The target was the LexA repressor from a Marinimicrobia bacterium: MKSYLSPKKQRFVDFIQTFTDSHGCPPTFAEIMDGLHIKSPGTVNWYVNELEQAGVLERSKGYSGKRALILNPVIISDDITIPFFESSVAAGLPTLADDHVAMRLNLNQHLVKNPTTTFSVRVKGDSMMGATIYDGDLLIVDRSLVPKDSDIAICIVDGEFTVKRLQLQDGTILLLPENPDYPPIAVDESNDFQIWGIVTHVIHQSR

The starting binder was a 113-residue nanobody: QVQLQESGGGLVQPGGSLRLSCAASGTDSRLGFMGWYRQAPGKERELVASITGDGSTSYAESVEGRFTISRDNVKNTLYLQMNSLKPEDTAMYYCRDFSKSSWGQGTQVTVSS

Here is the predicted structure of the unmutated complex.
Amino acid sequence: MKSYLSPKKQRFVDFIQTFTDSHGCPPTFAEIMDGLHIKSPGTVNWYVNELEQAGVLERSKGYSGKRALILNPVIISDDITIPFFESSVAAGLPTLADDHVAMRLNLNQHLVKNPTTTFSVRVKGDSMMGATIYDGDLLIVDRSLVPKDSDIAICIVDGEFTVKRLQLQDGTILLLPENPDYPPIAVDESNDFQIWGIVTHVIHQSR
Amino acid sequence: QVQLQESGGGLVQPGGSLRLSCAASGTDSRLGFMGWYRQAPGKERELVASITGDGSTSYAESVEGRFTISRDNVKNTLYLQMNSLKPEDTAMYYCRDFSKSSWGQGTQVTVSS
Repeated sequence: MKSYLSPKKQRFVDFIQTFTDSHGCPPTFAEIMDGLHIKSPGTVNWYVNELEQAGVLERSKGYSGKRALILNPVIISDDITIPFFESSVAAGLPTLADDHVAMRLNLNQHLVKNPTTTFSVRVKGDSMMGATIYDGDLLIVDRSLVPKDSDIAICIVDGEFTVKRLQLQDGTILLLPENPDYPPIAVDESNDFQIWGIVTHVIHQSR
Repeated sequence: QVQLQESGGGLVQPGGSLRLSCAASGTDSRLGFMGWYRQAPGKERELVASITGDGSTSYAESVEGRFTISRDNVKNTLYLQMNSLKPEDTAMYYCRDFSKSSWGQGTQVTVSS
């Protein structure tokens, strides 16, 4: 709850959030000291420890070097919600004037189950058209999921990223395009192969 | 980082059984999509069994019905139960985590009379 952070702790959180949004990475301790006019790294460390204990931020183990602070998105998010109607389109929409909203939907919470391991990736190419994944689509990819047969995955094959359907049957690992113009990729021990993450959602912009 | 360590190999007579283990350790020791490979002298490594996170398994034709792959997600350990062993099963056996692009060091299985 935002109302339980002291004003100074909230300034700390706001700075880290603003810096991360504008730079694509969290600030270093030196950048925090400069931005908040704090003279001592010990003071920065004290606030980081306090906020970590409160669950507002954590230190990432995946970063090399000085940019380890990650704000907890659930605590700091002012997410937009939109009304959700359970009626099907074929039955017609309820009148909005009657306030017949079944619930309000937060798309971030709906689409992202594991925020610290979920990433978005832009599709390039058409090898997955048969799965209704088109060039320019946005994929939501969760790296914490253990792959299953028939998952759509981001894979790395000999250093190249690709999107394919997994076929994990009959003692083989095949990466299947969803387009007959492309051949399957059979993975063997000679490949540098990794299943990087599992596609959970596709966002196709119709306009 | 994950480290994978195989164990349980050894010398066994034809028709015998062995159980291989692959223990995962390190900073991210959760088992991903896992497989067992083997490499016989002078041959390429081949995938013999794989297991998904939900426990679905797949086997090479040469071992189906004789080998059983399983996983313990609490202990982060992968197993291969090998029954009715044949001289053709003689190989170095490796585990692989496809989600982390990691290989074990291998454990030798030798089937001879």

The site on LexA combined strand residues, including hydrophobic L166, L168, I173, F193 and I195, with loops such as R143 to D149. Numbering is sequential along each chain, with no antibody scheme, and every residue numbered above 113 is the target's. All structures and outcomes here were computed, and none came from an assay. Each design was built from the best one so far, called the template.

## Design 1: S101->N

S101, in the binder's CDR3, rested against target Q194. The binder bearing S101->N was predicted to stick about as well as the template, which stayed in place. Asparagine made the same contact, apparently adding little.

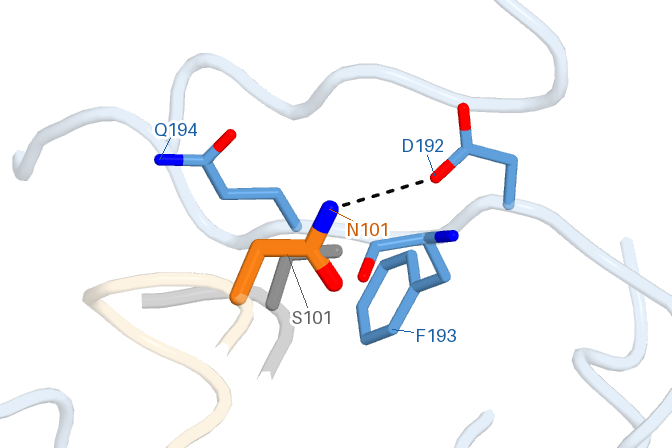
S101->N beside target D192, F193 and Q194, with the old side chain gray, the new one orange and target residues blue. Here and below, any dashes link polar atoms that lie close in one sampled model; the text follows the consensus of the predictions, so the two can differ.

## Design 2: T52->S, S99->P, S101->N

T52 in CDR2 touched target K148, while S99's backbone and S101 met Q194. This variant was predicted to lose much of its affinity, and no reliable binding pose emerged. Proline may have distorted CDR3, though its effect was not isolated.

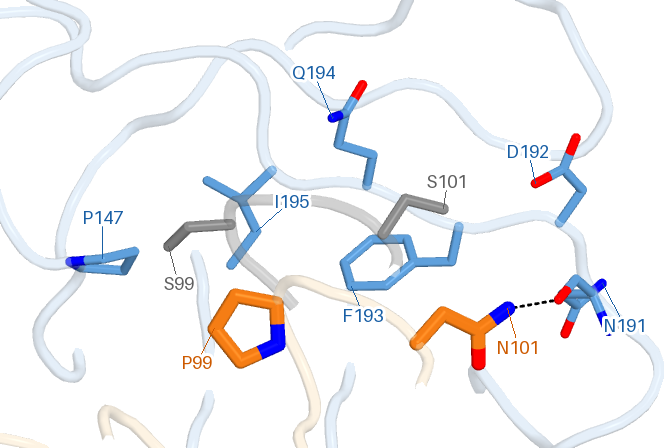
S99->P and S101->N near target P147 and N191 to I195.

## Design 3: G53->R

G53 in CDR2 only grazed target V146 and P147. With arginine there, predicted engagement fell sharply, and the binder had no convincing placement. The position may lack room for a large side chain, or need glycine's flexibility.

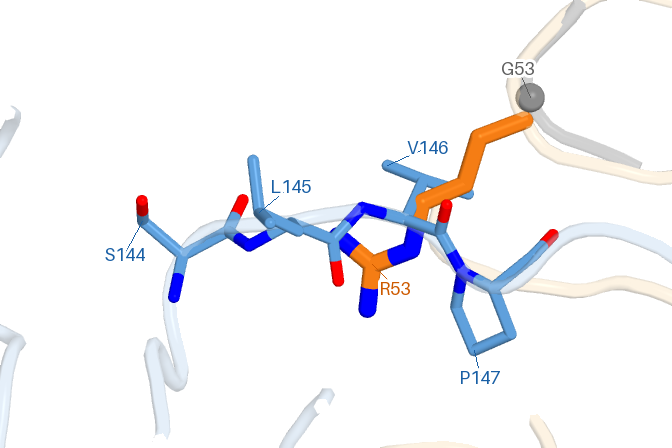
G53->R laid onto the template's pose, beside target S144 to P147.

## Design 4: T52->M, S58->T, S99->T

T52 leaned on target K148, S58 touched Q169 and hydrogen-bonded to the D170 and G171 backbone, and S99's backbone bonded to Q194. Once mutated, the binder was expected to grip more tightly, and it became the template.

M52 reached P147, K148, D149, L166 and L168. T58 lay against L168 and kept the G171 bond, while T99 behaved like serine. Methionine's longer, greasy side chain plausibly helped, but the three mutations share the credit.

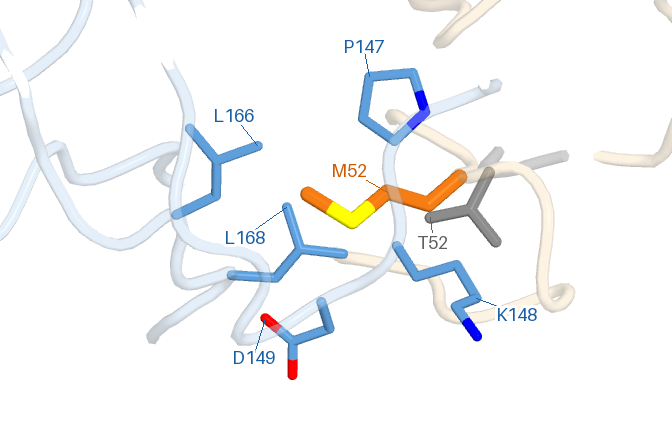
T52->M among target P147, K148, D149, L166 and L168.

## Design 5: T99->Q

T99 held target Q194 through its backbone alone. For the T99->Q variant, computed binding strength grew, and the mutation was kept. Glutamine retained that bond, touched P147 and I195, and hydrogen-bonded to the L145 backbone. Reaching this loop apparently outweighed a lost bond between binder R30 and target S144.

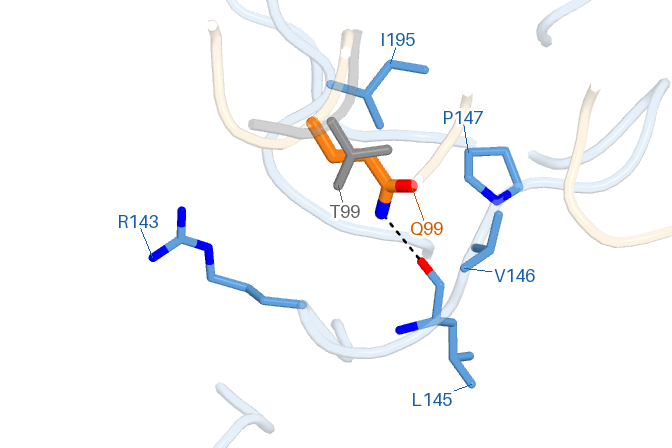
T99->Q with target R143, L145, V146, P147 and I195.

## Design 6: F33->L, M52->W, G53->I

F33 in CDR1 covered target P147, L168, I173 and I195. M52 bridged loop and strand, and G53 by now shared a backbone hydrogen bond with P147. The mutant was predicted to stick far worse than the template and had no dependable pose. Leucine may have left a gap, or the larger CDR2 residues may have crowded the loop.

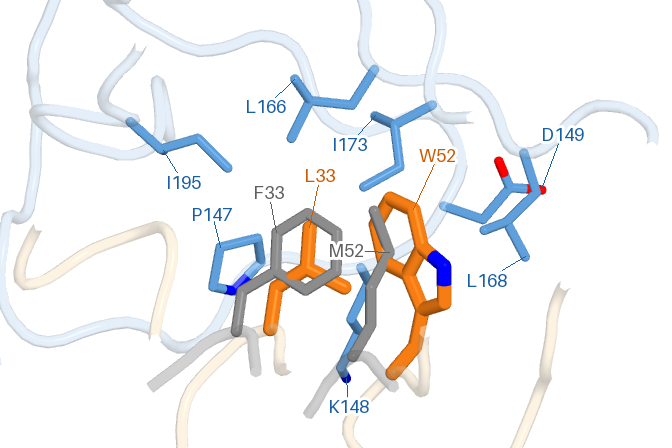
M52->W and F33->L with target P147 to D149, L166, L168, I173 and I195.

## Design 7: M52->F, F98->W, S101->N

M52 spanned target P147 to D149, L166 and L168. In CDR3, F98 sat on I173 and F193, and S101 on Q194. This variant was predicted to gain affinity and became the template.

F52 added Q167, while W98 and N101 kept their predecessors' partners. Binder D54, Y59 and Q99 gained bonds to the backbone of D149, G171 and R143, respectively, although Q99 let go of P147 and Q194. The larger aromatics may have seated the binder more snugly.

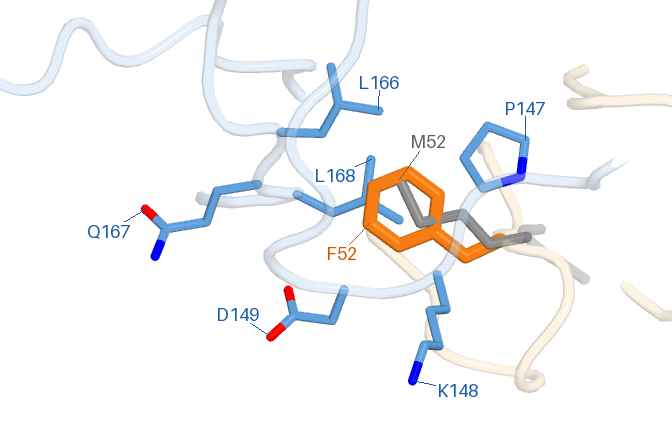
M52->F between target P147 to D149 and L166 to L168.

## Design 8: Q99->S

Q99 hydrogen-bonded to the target backbone at R143 and L145. Once it became serine, the modelled grip was far looser. S99 merely brushed P147, Q194 and I195, and the F52 contact with Q167 and D54 bond to D149 disappeared. Serine was probably too short to anchor the loop.

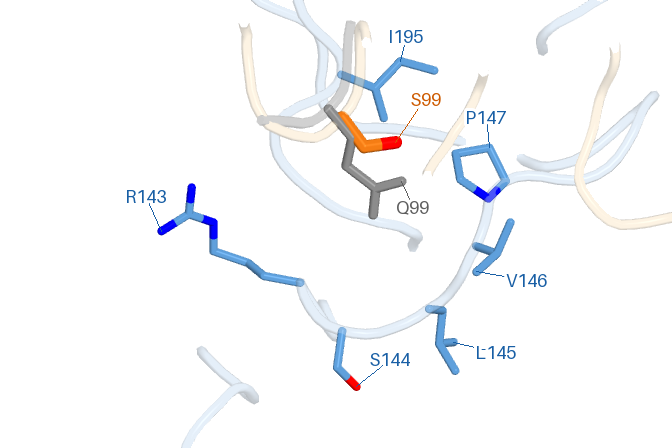
Q99->S beside target R143 to P147 and I195.

## Design 9: L31->F, F33->Y, I51->Y

L31 and I51 skimmed target V146 and L168, respectively, while F33 pressed on P147, L168 and I173. Predicted binding strength shrank drastically, leaving no trustworthy pose. A hydroxyl on the hydrophobic patch could be costly, as could the extra bulk elsewhere.

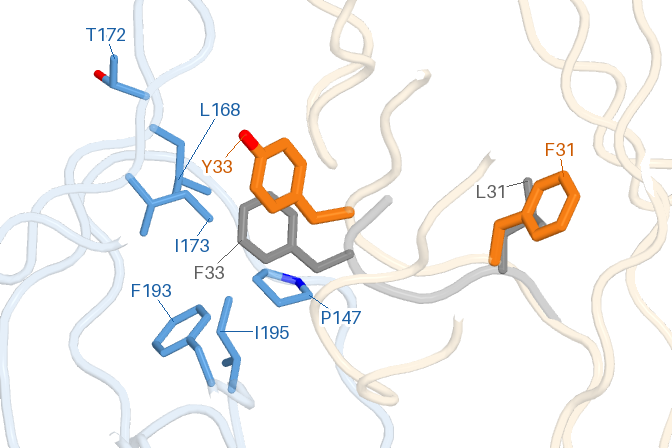
F33->Y and L31->F with target P147, L168, T172, I173, F193 and I195.

## Design 10: T57->F, R96->A, N101->F

T57 grazed target L168, R96 bonded to the F193 backbone, and N101 touched Q194. The binder bearing these mutations was predicted to stick far worse and could not be placed reliably. Losing arginine's hydrogen bond is one possible cause, and accommodating two new rings is another.

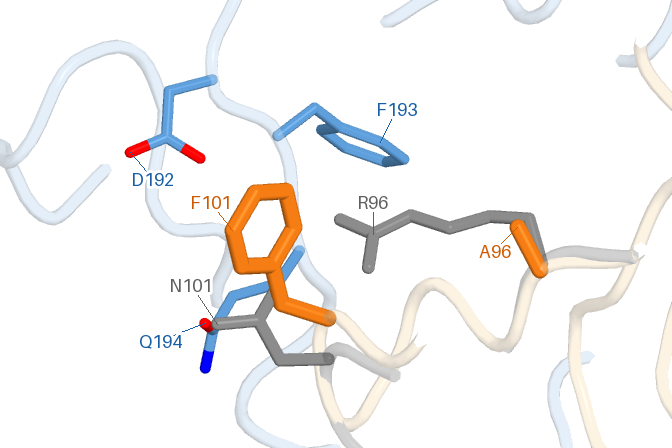
N101->F and R96->A laid onto the template's pose, near target D192 to Q194.

## Design 11: N101->S

This mutation restored the original serine where N101 met target Q194. The variant was predicted to lose affinity. Serine still touched Q194, Q99 regained its backbone bond there, and binder E44 lost contact with the like-charged E189, none of which explains the loss. Since the two residues tied in design 1, asparagine's value seems to depend on its surroundings.

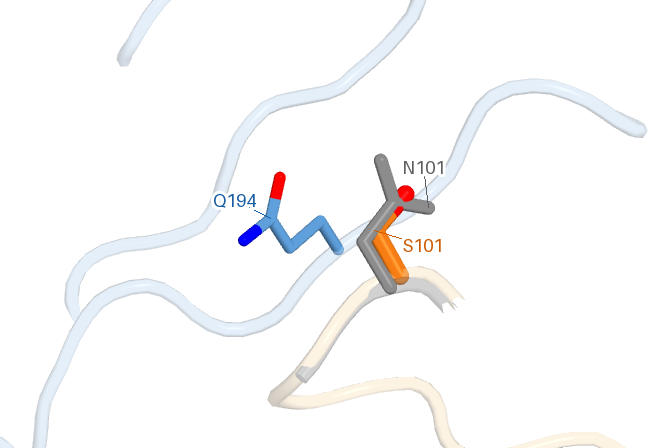
N101->S beside target Q194.

## Design 12: G53->F, T58->L, Q99->V

All three old residues hydrogen-bonded to the target backbone: G53 at P147, T58 at G171, and Q99 at R143 and L145. Computed engagement was greatly reduced, with no credible pose. Leucine and valine side chains cannot form such bonds, and phenylalanine may have been too big for position 53.

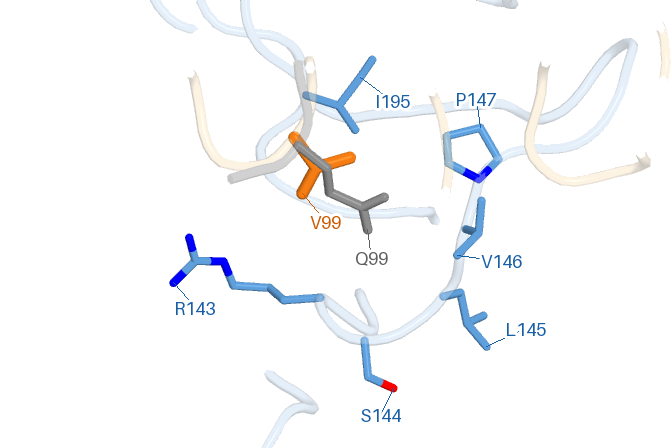
Q99->V laid onto the template's pose, with target R143 to P147 and I195.

## Design 13: S50->N, I51->L, S56->D

These CDR2 residues all lightly touched target L168, with S50 also near I173 and S56 near D149. After the mutations, the expected grip was much looser and the pose uncertain. D56 may have repelled D149, or N50 may have suited its hydrophobic neighbors poorly.

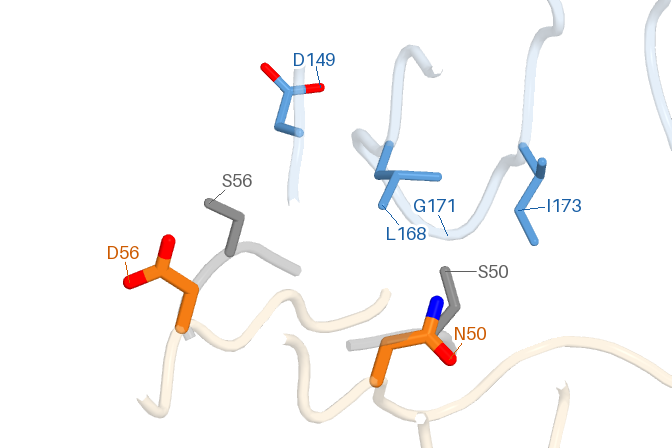
S50->N and S56->D with target D149, L168, G171 and I173.

## Design 14: L31->Q, F52->V, T58->P

L31 skimmed target V146, F52 bridged loop and strand, and T58 met L168 and G171. Modelled binding strength dropped steeply. Q31 stayed peripheral, V52 reached only L168, and P58 shifted to Q169 and D170 without the G171 bond. Binder D54, Y59 and Q99 also lost bonds to the target backbone. Despite some new contacts elsewhere, this suggests a poorly seated CDR2.

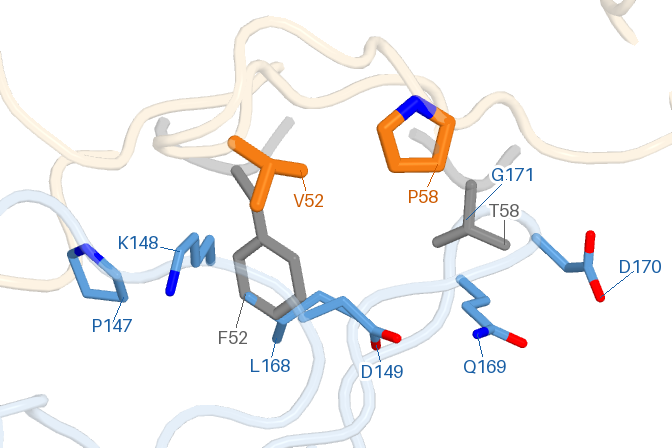
F52->V and T58->P with target P147 to D149 and L168 to G171.

## Design 15: T57->V

T57 made only glancing contact with target L168. The binder bearing valine was predicted to stick about as well as the template, so threonine stayed. The similarly shaped V57 was just as marginal, suggesting that the hydroxyl mattered little.

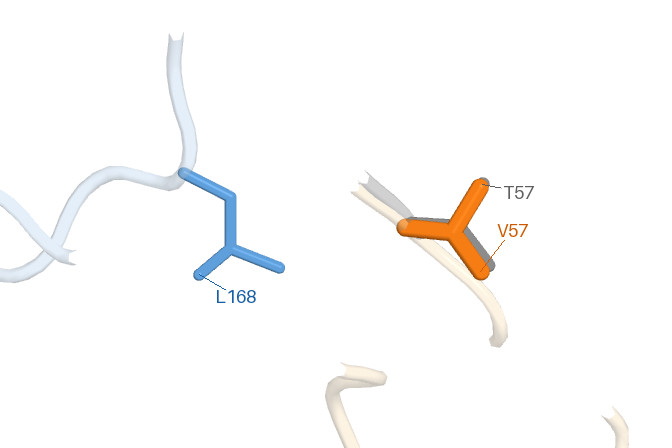
T57->V near target L168.

## Design 16: S50->A

S50 lay just within reach of target L168 and I173. The S50->A variant was predicted to gain affinity and became the template. Alanine settled against L168, probably because shedding a polar hydroxyl suited this hydrophobic surface.

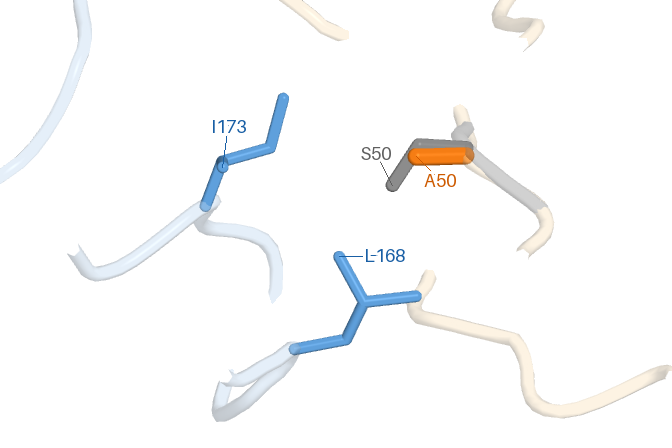
S50->A beside target L168 and I173.

## Design 17: L31->K, S56->K, Y59->W

L31 brushed target V146, S56 brushed D149 and L168, and Y59 shared a backbone bond with G171. Predicted engagement fell far below the template's. K31 stayed peripheral, K56 met D149, and W59 kept the bond, while A50 lost L168. These modest changes do not readily explain so large a drop.

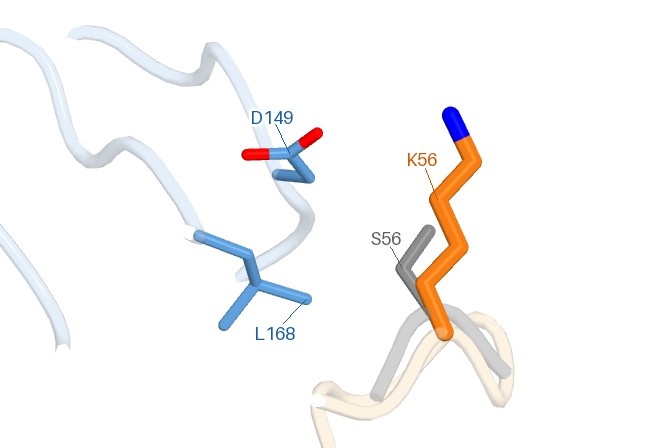
S56->K near target D149 and L168.

## The best design

Design 16 was the best overall, with far stronger predicted binding than the start and a confidently modelled interface. It carried S50->A, T52->F, S58->T, F98->W, S99->Q and S101->N.

Its sequence was: QVQLQESGGGLVQPGGSLRLSCAASGTDSRLGFMGWYRQAPGKERELVAAIFGDGSTTYAESVEGRFTISRDNVKNTLYLQMNSLKPEDTAMYYCRDWQKNSWGQGTQVTVSS

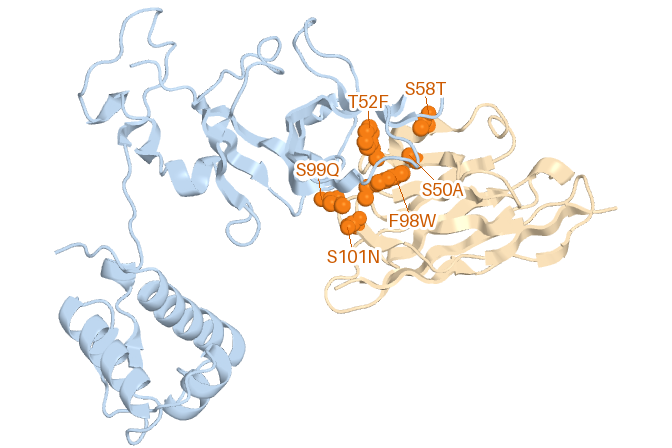
The final complex, with the target pale blue, the binder pale orange and side chains that differ from the start as orange spheres.

## What this target wants

The predictions favored hydrophobic cover over LexA's strands, with binder F33 on P147, L168 and I173, F52 between the loop and L166 to L168, and an aromatic at 98 on I173 and F193. They also favored hydrogen bonds to the target backbone, supplied by G53, D54, T58, Y59, R96, W98 and Q99. Single mutations gave the clearest support for a small nonpolar alanine at 50, a long polar glutamine at 99 and, in the later template, asparagine at 101.

The predictions argued against bulk at 53 and against shortening 99. Less certainly, because those mutations came in groups, they disfavored replacing F33 or R96, shrinking 52, charging 56, or putting proline at 58 or 99.